Biochemist: The surface our nanobody covers is mostly loops, with some helix, on an NAD(P)-binding domain-containing protein from Companilactobacillus.

The target sequence is: MENVLIIGATGSIGSIVRKNLLESSDSHLTLFVRDTSKIKDVNIERESVVSGDAAKISDINSAIEDQDIVFVSVTGNLPEIAQNIVTAMDDEAVQRIIFISSMGIYNEVNSDGDSNNISSALIPYRKAADVIEQSDLDSTIIRPSWFDDELDTNYQLTFKGETFVGRNVSRNSVADLATRIINEPTLYENESLGISRA

The starting nanobody is: QVQLQESGGGLVQSGGSLRLSCAASRNIDEFFSMGWYRQAPGNQRELVASINIFGFKDYVDSVKGRFTISRDIAENTVYLQMNSLNPEDTAVYYCKGTWYPADDDPDYWGKGTQVTVSS

A model of the two together, with the target as the first chain:
Amino acid sequence: MENVLIIGATGSIGSIVRKNLLESSDSHLTLFVRDTSKIKDVNIERESVVSGDAAKISDINSAIEDQDIVFVSVTGNLPEIAQNIVTAMDDEAVQRIIFISSMGIYNEVNSDGDSNNISSALIPYRKAADVIEQSDLDSTIIRPSWFDDELDTNYQLTFKGETFVGRNVSRNSVADLATRIINEPTLYENESLGISRA
Amino acid sequence: QVQLQESGGGLVQSGGSLRLSCAASRNIDEFFSMGWYRQAPGNQRELVASINIFGFKDYVDSVKGRFTISRDIAENTVYLQMNSLNPEDTAVYYCKGTWYPADDDPDYWGKGTQVTVSS
């Protein structure tokens, strides 16, 4: 049985990862949220709810204590949040992190000519990935392609250094990959994975 | 804090054209995607067109070949060129800006602009 911290538990990916882990494992889930009123149907035998702000290091330290693995899917000041998480994981001797970044952070996407430079929207996602990749943590970075509203789990992966393949992915597919890694934490250690529909 | 303001709506004859503009109060290159939605009375709001930071465009089938989405980062504006309009295109058109959808932050919406296509 693992202790899993979900940072971003009310987000579209984090909520699916929560559901998948309750169905596929005996893990205990700590749900880190800003607003606890957004969490519904808490199973007190399997889940703990912690309120806090990922931009506040003391909130992160408290949430990371005694966790086995940390899953992160958030927005905000991502470089600051990533640094807080790395620092707290070092402080609490927690090694395994799964972090949701974005396609395009390495300029690996063949674009349709609207711009040949990396968008400013991606800068925080690249900086956060750099913070995590330069740490001593056992990290997996997931780089989703464009989300659509499909419900499939048919996906393919590309690795860092490869041209990104595909354009779209379901949220279910991203959550499925994250759930597989959480349930088998040696899978894809220290990899950066692009994910898109197969 | 982000404000999106639509303009360019109005009354047009069937077969006519309109160009909608969406001016943003912040750099539109900060959004992962931007798009246009529409809502006719009694219907749900539906996607019309979207464009992302890679220039990938999506359209609902009913407007393909007639509508074109574009953006101008220097002018901080997203456009919807609407050609060959028909009465079924009558709706309030809303501009939308989307952050990365893996979080629980809300999308940003404009207040809408009315498009009315007469027969």

Structural biologist: The structures and outcomes we discuss are computed predictions, plausible but unverified by measurement. Every swap is in the binder, and numbering runs sequentially along each chain, with no antibody scheme.

Biochemist: F56 in CDR2 rests against target S111, D112 and R167. What is the expected outcome of F56->L?

Structural biologist: Binding is likely much impaired relative to the start. No reliable pose emerges, perhaps because leucine cannot replace the ring's broad, flat face.

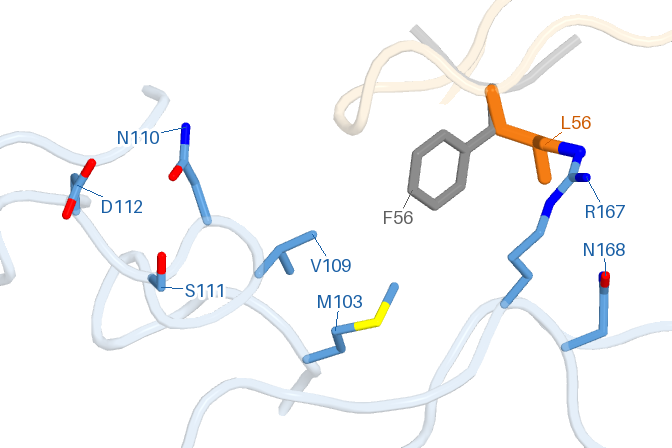
F56->L, with the old side chain gray, the new one orange, and target residues, including S111, D112 and R167, blue. Each close-up shows one of several predicted models, with close polar atoms joined by dashes; a bond that most other predictions lack is treated as absent in the text.

Biochemist: P101 in CDR3 touches target F147, and its backbone hydrogen-bonds to target S12. Is P101->S worse?

Structural biologist: No, it is predicted to be about equivalent. Serine only grazes target Y125 and F147. Some contacts elsewhere go, but binder D103 gains a hydrogen bond to target S12, which may compensate.

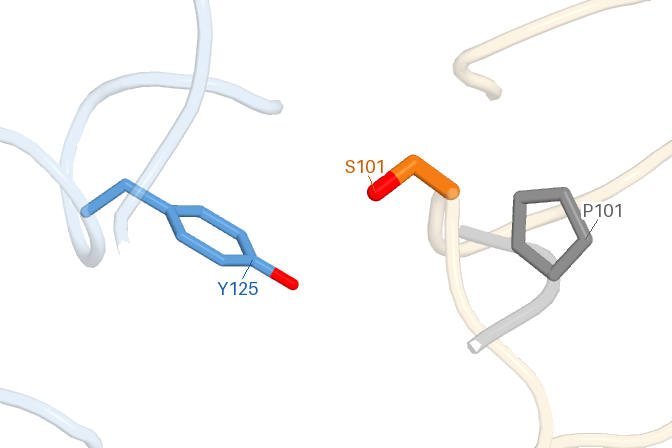
P101->S beside target Y125, with the old binder laid onto the new pose.

Biochemist: F54 in CDR2 sits among target M103, G104, V109 and L122, bonding backbone to backbone with target D112. Should I expect F54->I to leave binding intact?

Structural biologist: Expect a large change for the worse. The binder finds no convincing placement. Isoleucine branches close to the backbone and probably fits this hydrophobic pocket poorly.

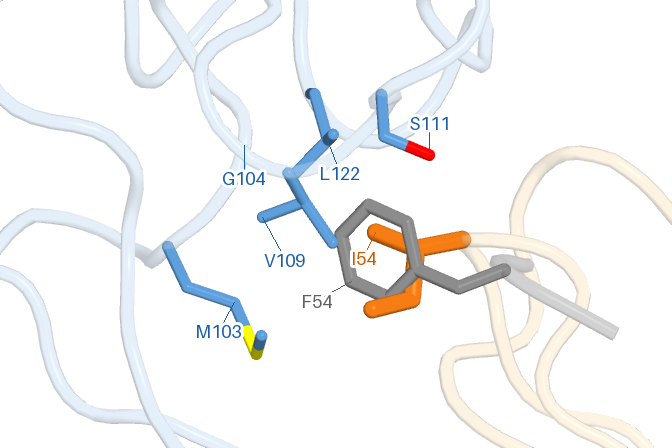
F54->I among target M103, G104, V109 and L122.

Biochemist: F31 in CDR1 just brushes target A121. Briefly, what should F31->P do?

Structural biologist: It is expected to have little effect. Proline makes no lasting contact, the pose shifts, and binder E30 replaces D29 in bonding to target S119. The ring seems dispensable.

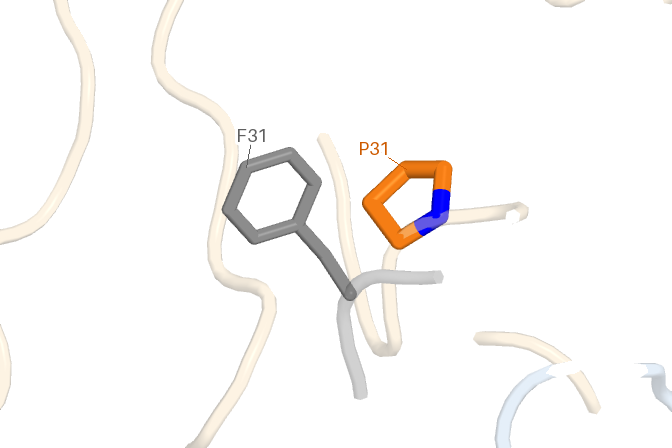
F31->P, with no target residue close enough to draw.

Biochemist: Y100 in CDR3 lies against target S102, Y125, P144 and F147. True or false: Y100->W would outperform the current lead.

Structural biologist: False, the prediction is roughly a tie. Tryptophan keeps no stable contact with the target, so the contacts don't explain why the design holds up.

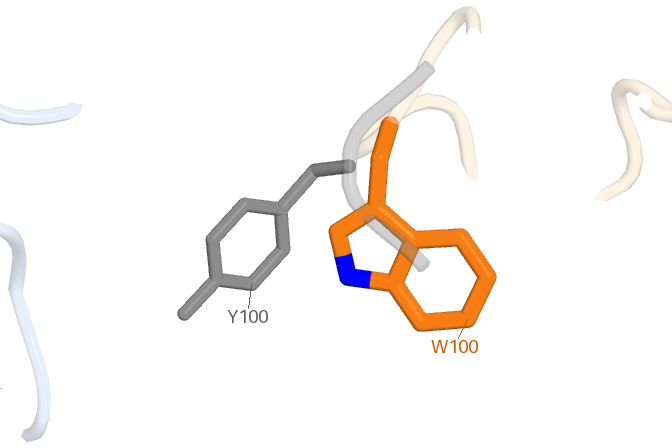
Y100->W, with the old binder laid onto the new pose and no target residue near enough to draw.

Biochemist: Back to F54, in its pocket by target M103 and L122. Which way, if any, would F54->M move binding?

Structural biologist: Downward, in the model. Methionine reaches the same pocket residues, but the backbone bond to target D112 goes, as does binder D103's bond to target T75. A flexible chain may brace the loop less well than a ring.

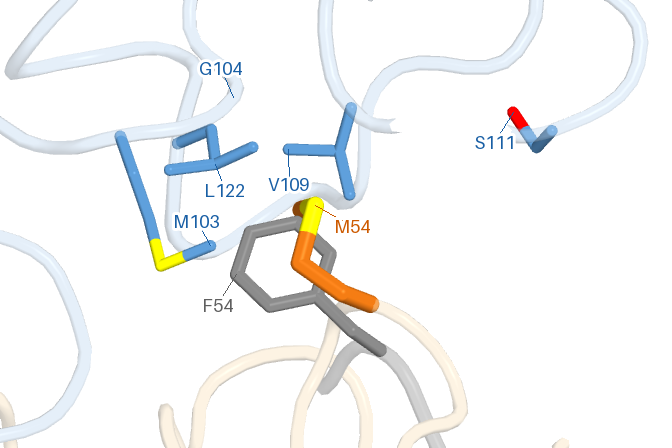
F54->M among target M103, G104, V109 and L122.

Biochemist: D29 in CDR1 makes hydrogen bonds with target S119, S120 and A121. What is the expected outcome of D29->F?

Structural biologist: Binding is likely severely impaired, and no trustworthy pose remains. Aspartate suits the hydroxyls and backbone amides at the start of a helix. Phenylalanine's side chain cannot make those bonds and may crowd the site.

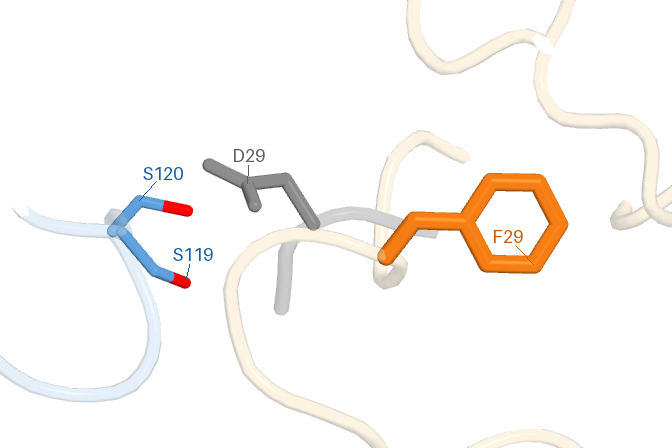
D29->F by target S119 and S120, with the variant laid onto the earlier design's pose.

Biochemist: F31 has only that glancing contact with target A121. Is F31->L worse than the current lead?

Structural biologist: Yes, it is predicted to be worse. Leucine still skims target A121, while binder Y100 loses its packing on target F147 and binder D103 its bond to target T75. The local contacts don't explain why proline is tolerated and leucine isn't.

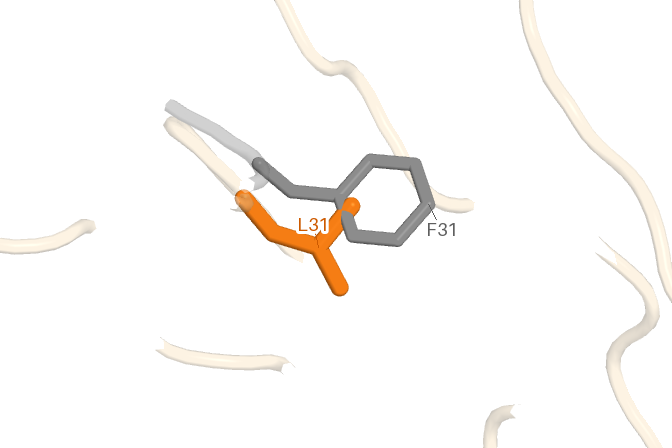
F31->L, with no target residue within drawing range.

Biochemist: F32 in CDR1 leans on target L122 and W146. Would F32->D leave binding intact or change it?

Structural biologist: Change it, much for the worse, by prediction. There is no dependable pose, probably because burying a charge against these hydrophobic side chains is costly.

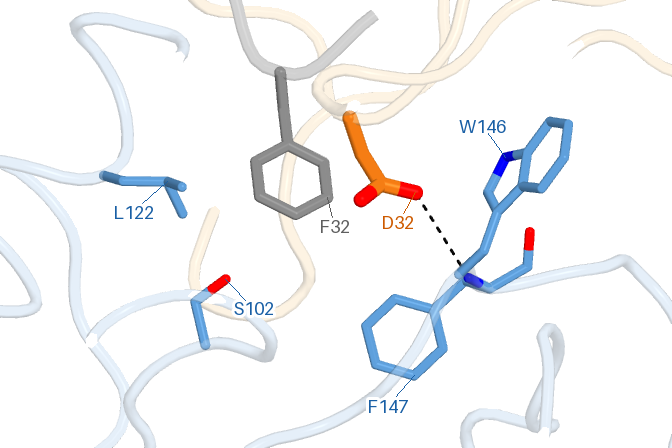
F32->D near target S102, L122, W146 and F147.

Biochemist: A102 in CDR3 contacts target F147. In short, what is the effect of A102->I?

Structural biologist: It is expected to enhance binding, and this design becomes the current lead. Isoleucine only brushes target T75, and some contacts elsewhere disappear, including binder D103's bond to that residue. Extra hydrophobic bulk may help, but the contacts don't account for the gain.

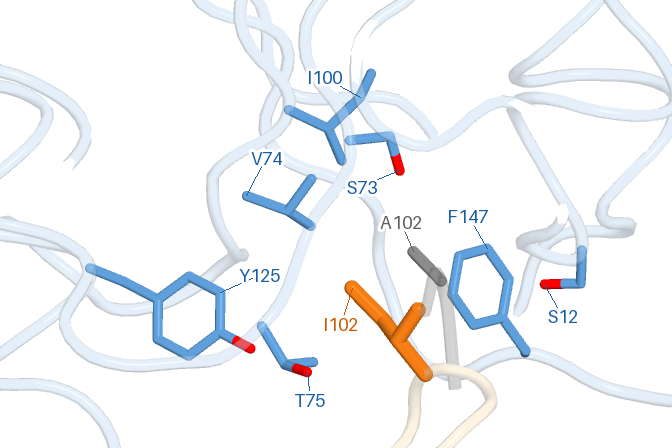
A102->I amid target S73, T75, I100, Y125 and F147.

Biochemist: With A102->I carried forward, neighbouring D103 lightly touches target G11, S12 and T75. True or false: D103->E would outperform the current lead.

Structural biologist: False, the two are modelled as about level. The longer glutamate settles against target T75, but binder D104 loses a salt bridge with target K38, possibly cancelling any benefit.

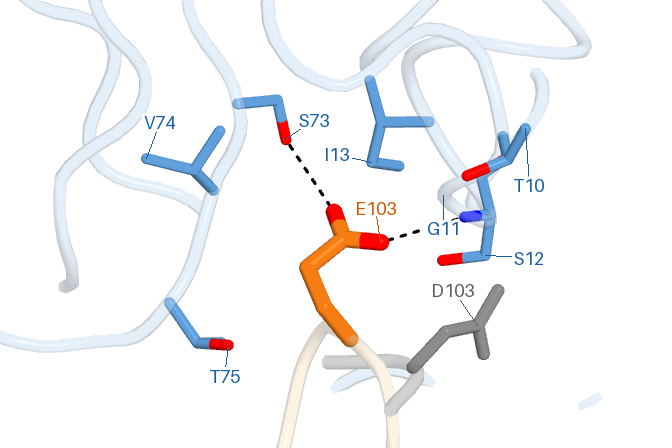
D103->E near target G11, S12 and T75.

Biochemist: F56 now lies against target D112 and R167. In what direction, if any, would F56->I move binding?

Structural biologist: Downward, the prediction says. Isoleucine scarcely reaches target R167, and binder F54 loses its backbone bond to target D112, although other loops gain contacts. As with leucine, the missing ring is a plausible cause.

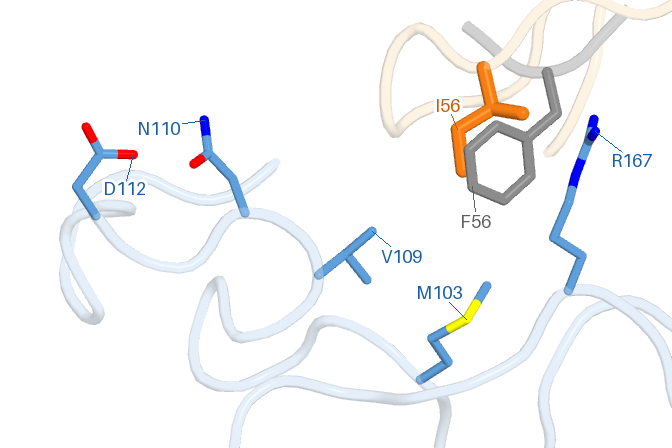
F56->I near target V109, D112 and R167.

Biochemist: From those same contacts with target D112 and R167, what outcome do you expect for F56->Y?

Structural biologist: Likely comparable to the current lead. Tyrosine keeps both contacts, suggesting that the ring does the work and the hydroxyl adds little.

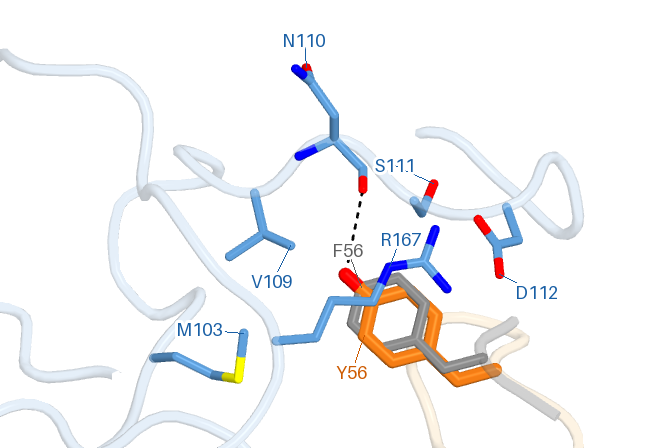
F56->Y near target S111, D112 and R167.

Biochemist: D105 in CDR3 hydrogen-bonds to target T75. Is D105->T worse?

Structural biologist: No, computed binding is about the same. Threonine has no persistent target contact, so that hydrogen bond probably contributes little.

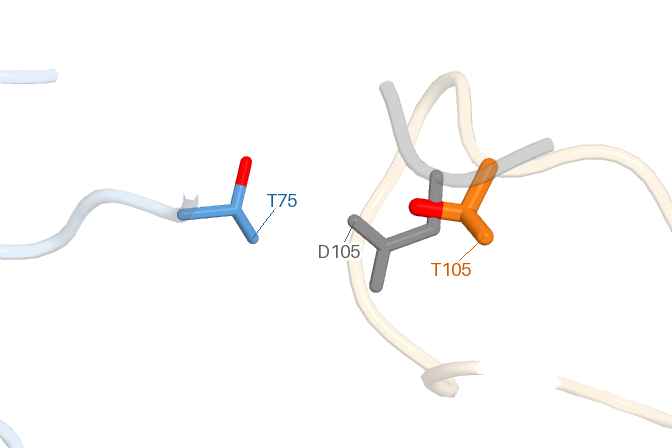
D105->T beside target T75.

Biochemist: F54 still occupies its pocket and bonds to the backbone of target D112. Should I expect F54->N to preserve binding or change it?

Structural biologist: Expect it to get far worse. The model cannot place the binder with confidence. Asparagine is presumably too small and polar for a pocket where even hydrophobic replacements fall short.

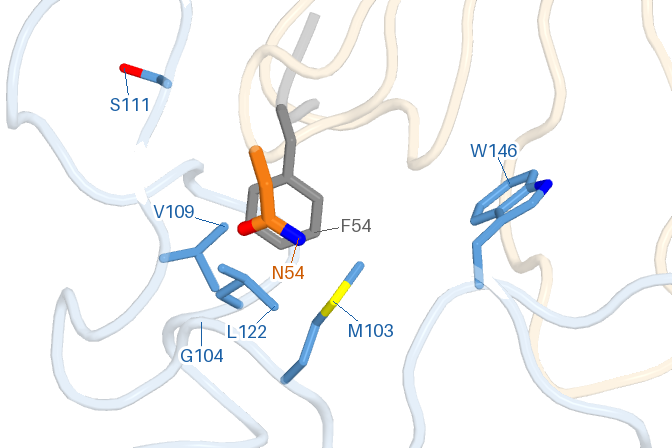
F54->N among target M103, V109, L122 and W146.

Biochemist: And with F56 against target D112 and R167, what is the short answer on F56->W?

Structural biologist: It is expected to strengthen binding, and it joins A102->I in the current lead. Tryptophan keeps both contacts and extends to target M103 and V109, while binder I102 gains a backbone hydrogen bond to target S12. The larger ring system probably covers hydrophobic surface that phenylalanine and tyrosine miss.

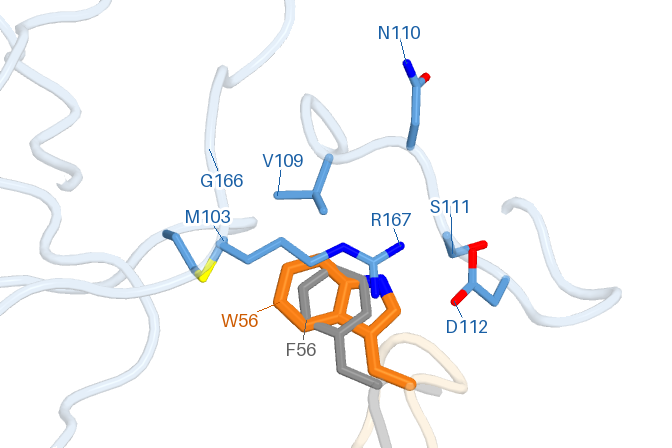
F56->W near target M103, V109, D112 and R167.

Biochemist: In that design, F32 touches target A121, L122, Y125 and W146. True or false: F32->Y would outperform the current lead.

Structural biologist: True, it is predicted to, and the swap is kept. Tyrosine retains only target L122, and the pose shifts. Binder S50 and W56 now meet target W146, and W56 hydrogen-bonds to the backbone of target N110, while binder D29 loses part of its network. The gain may come from this reseating more than from tyrosine's own contacts.

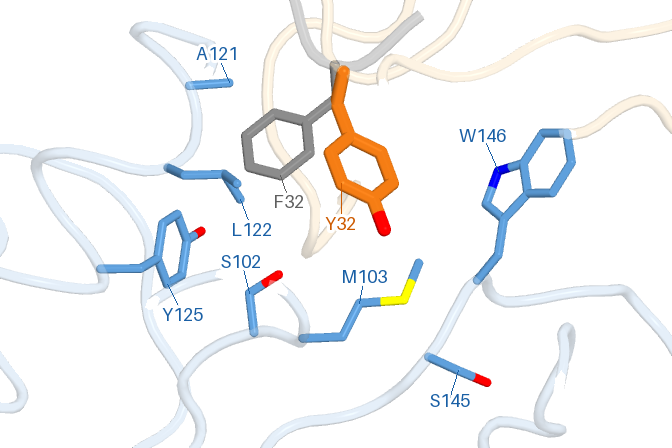
F32->Y near target A121, L122, Y125 and W146.

Biochemist: Which design comes out best overall?

Structural biologist: The one combining A102->I, F56->W and F32->Y. Its predicted binding is far better than the start's, and its interface is modelled with confidence.

Its sequence is: QVQLQESGGGLVQSGGSLRLSCAASRNIDEFYSMGWYRQAPGNQRELVASINIFGWKDYVDSVKGRFTISRDIAENTVYLQMNSLNPEDTAVYYCKGTWYPIDDDPDYWGKGTQVTVSS

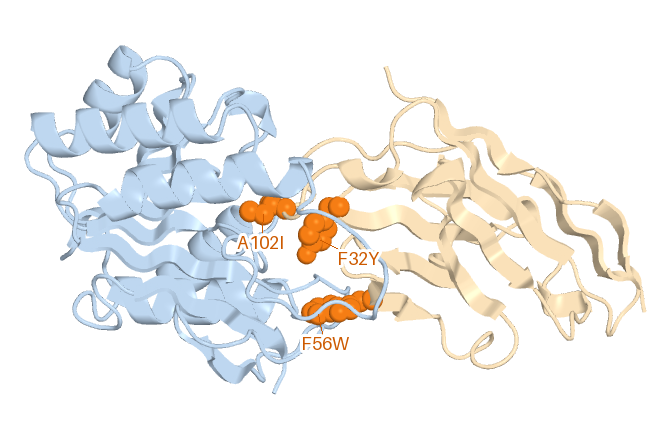
The final complex, with the target pale blue, the binder pale orange, and the side chains from F32->Y, F56->W and A102->I as orange spheres.

Biochemist: So what does this target want from a binder?

Structural biologist: The predictions favor aromatic side chains over the patch formed by target M103, V109, L122 and W146. In the binder, that means phenylalanine at 54, a ring at 56, preferably tryptophan, and a ring at 32, preferably tyrosine. They also favor keeping D29 near target S119, though only phenylalanine is compared there, and isoleucine at 102, which ends up against target I100.

Binder positions 100, 101, 103 and 105 each tolerate the swap tried, without clear gain. The choices the predictions disfavor are non-aromatic side chains at 54 or 56, even hydrophobic ones, aspartate at 32, a bulky hydrophobic ring at 29, and leucine at 31.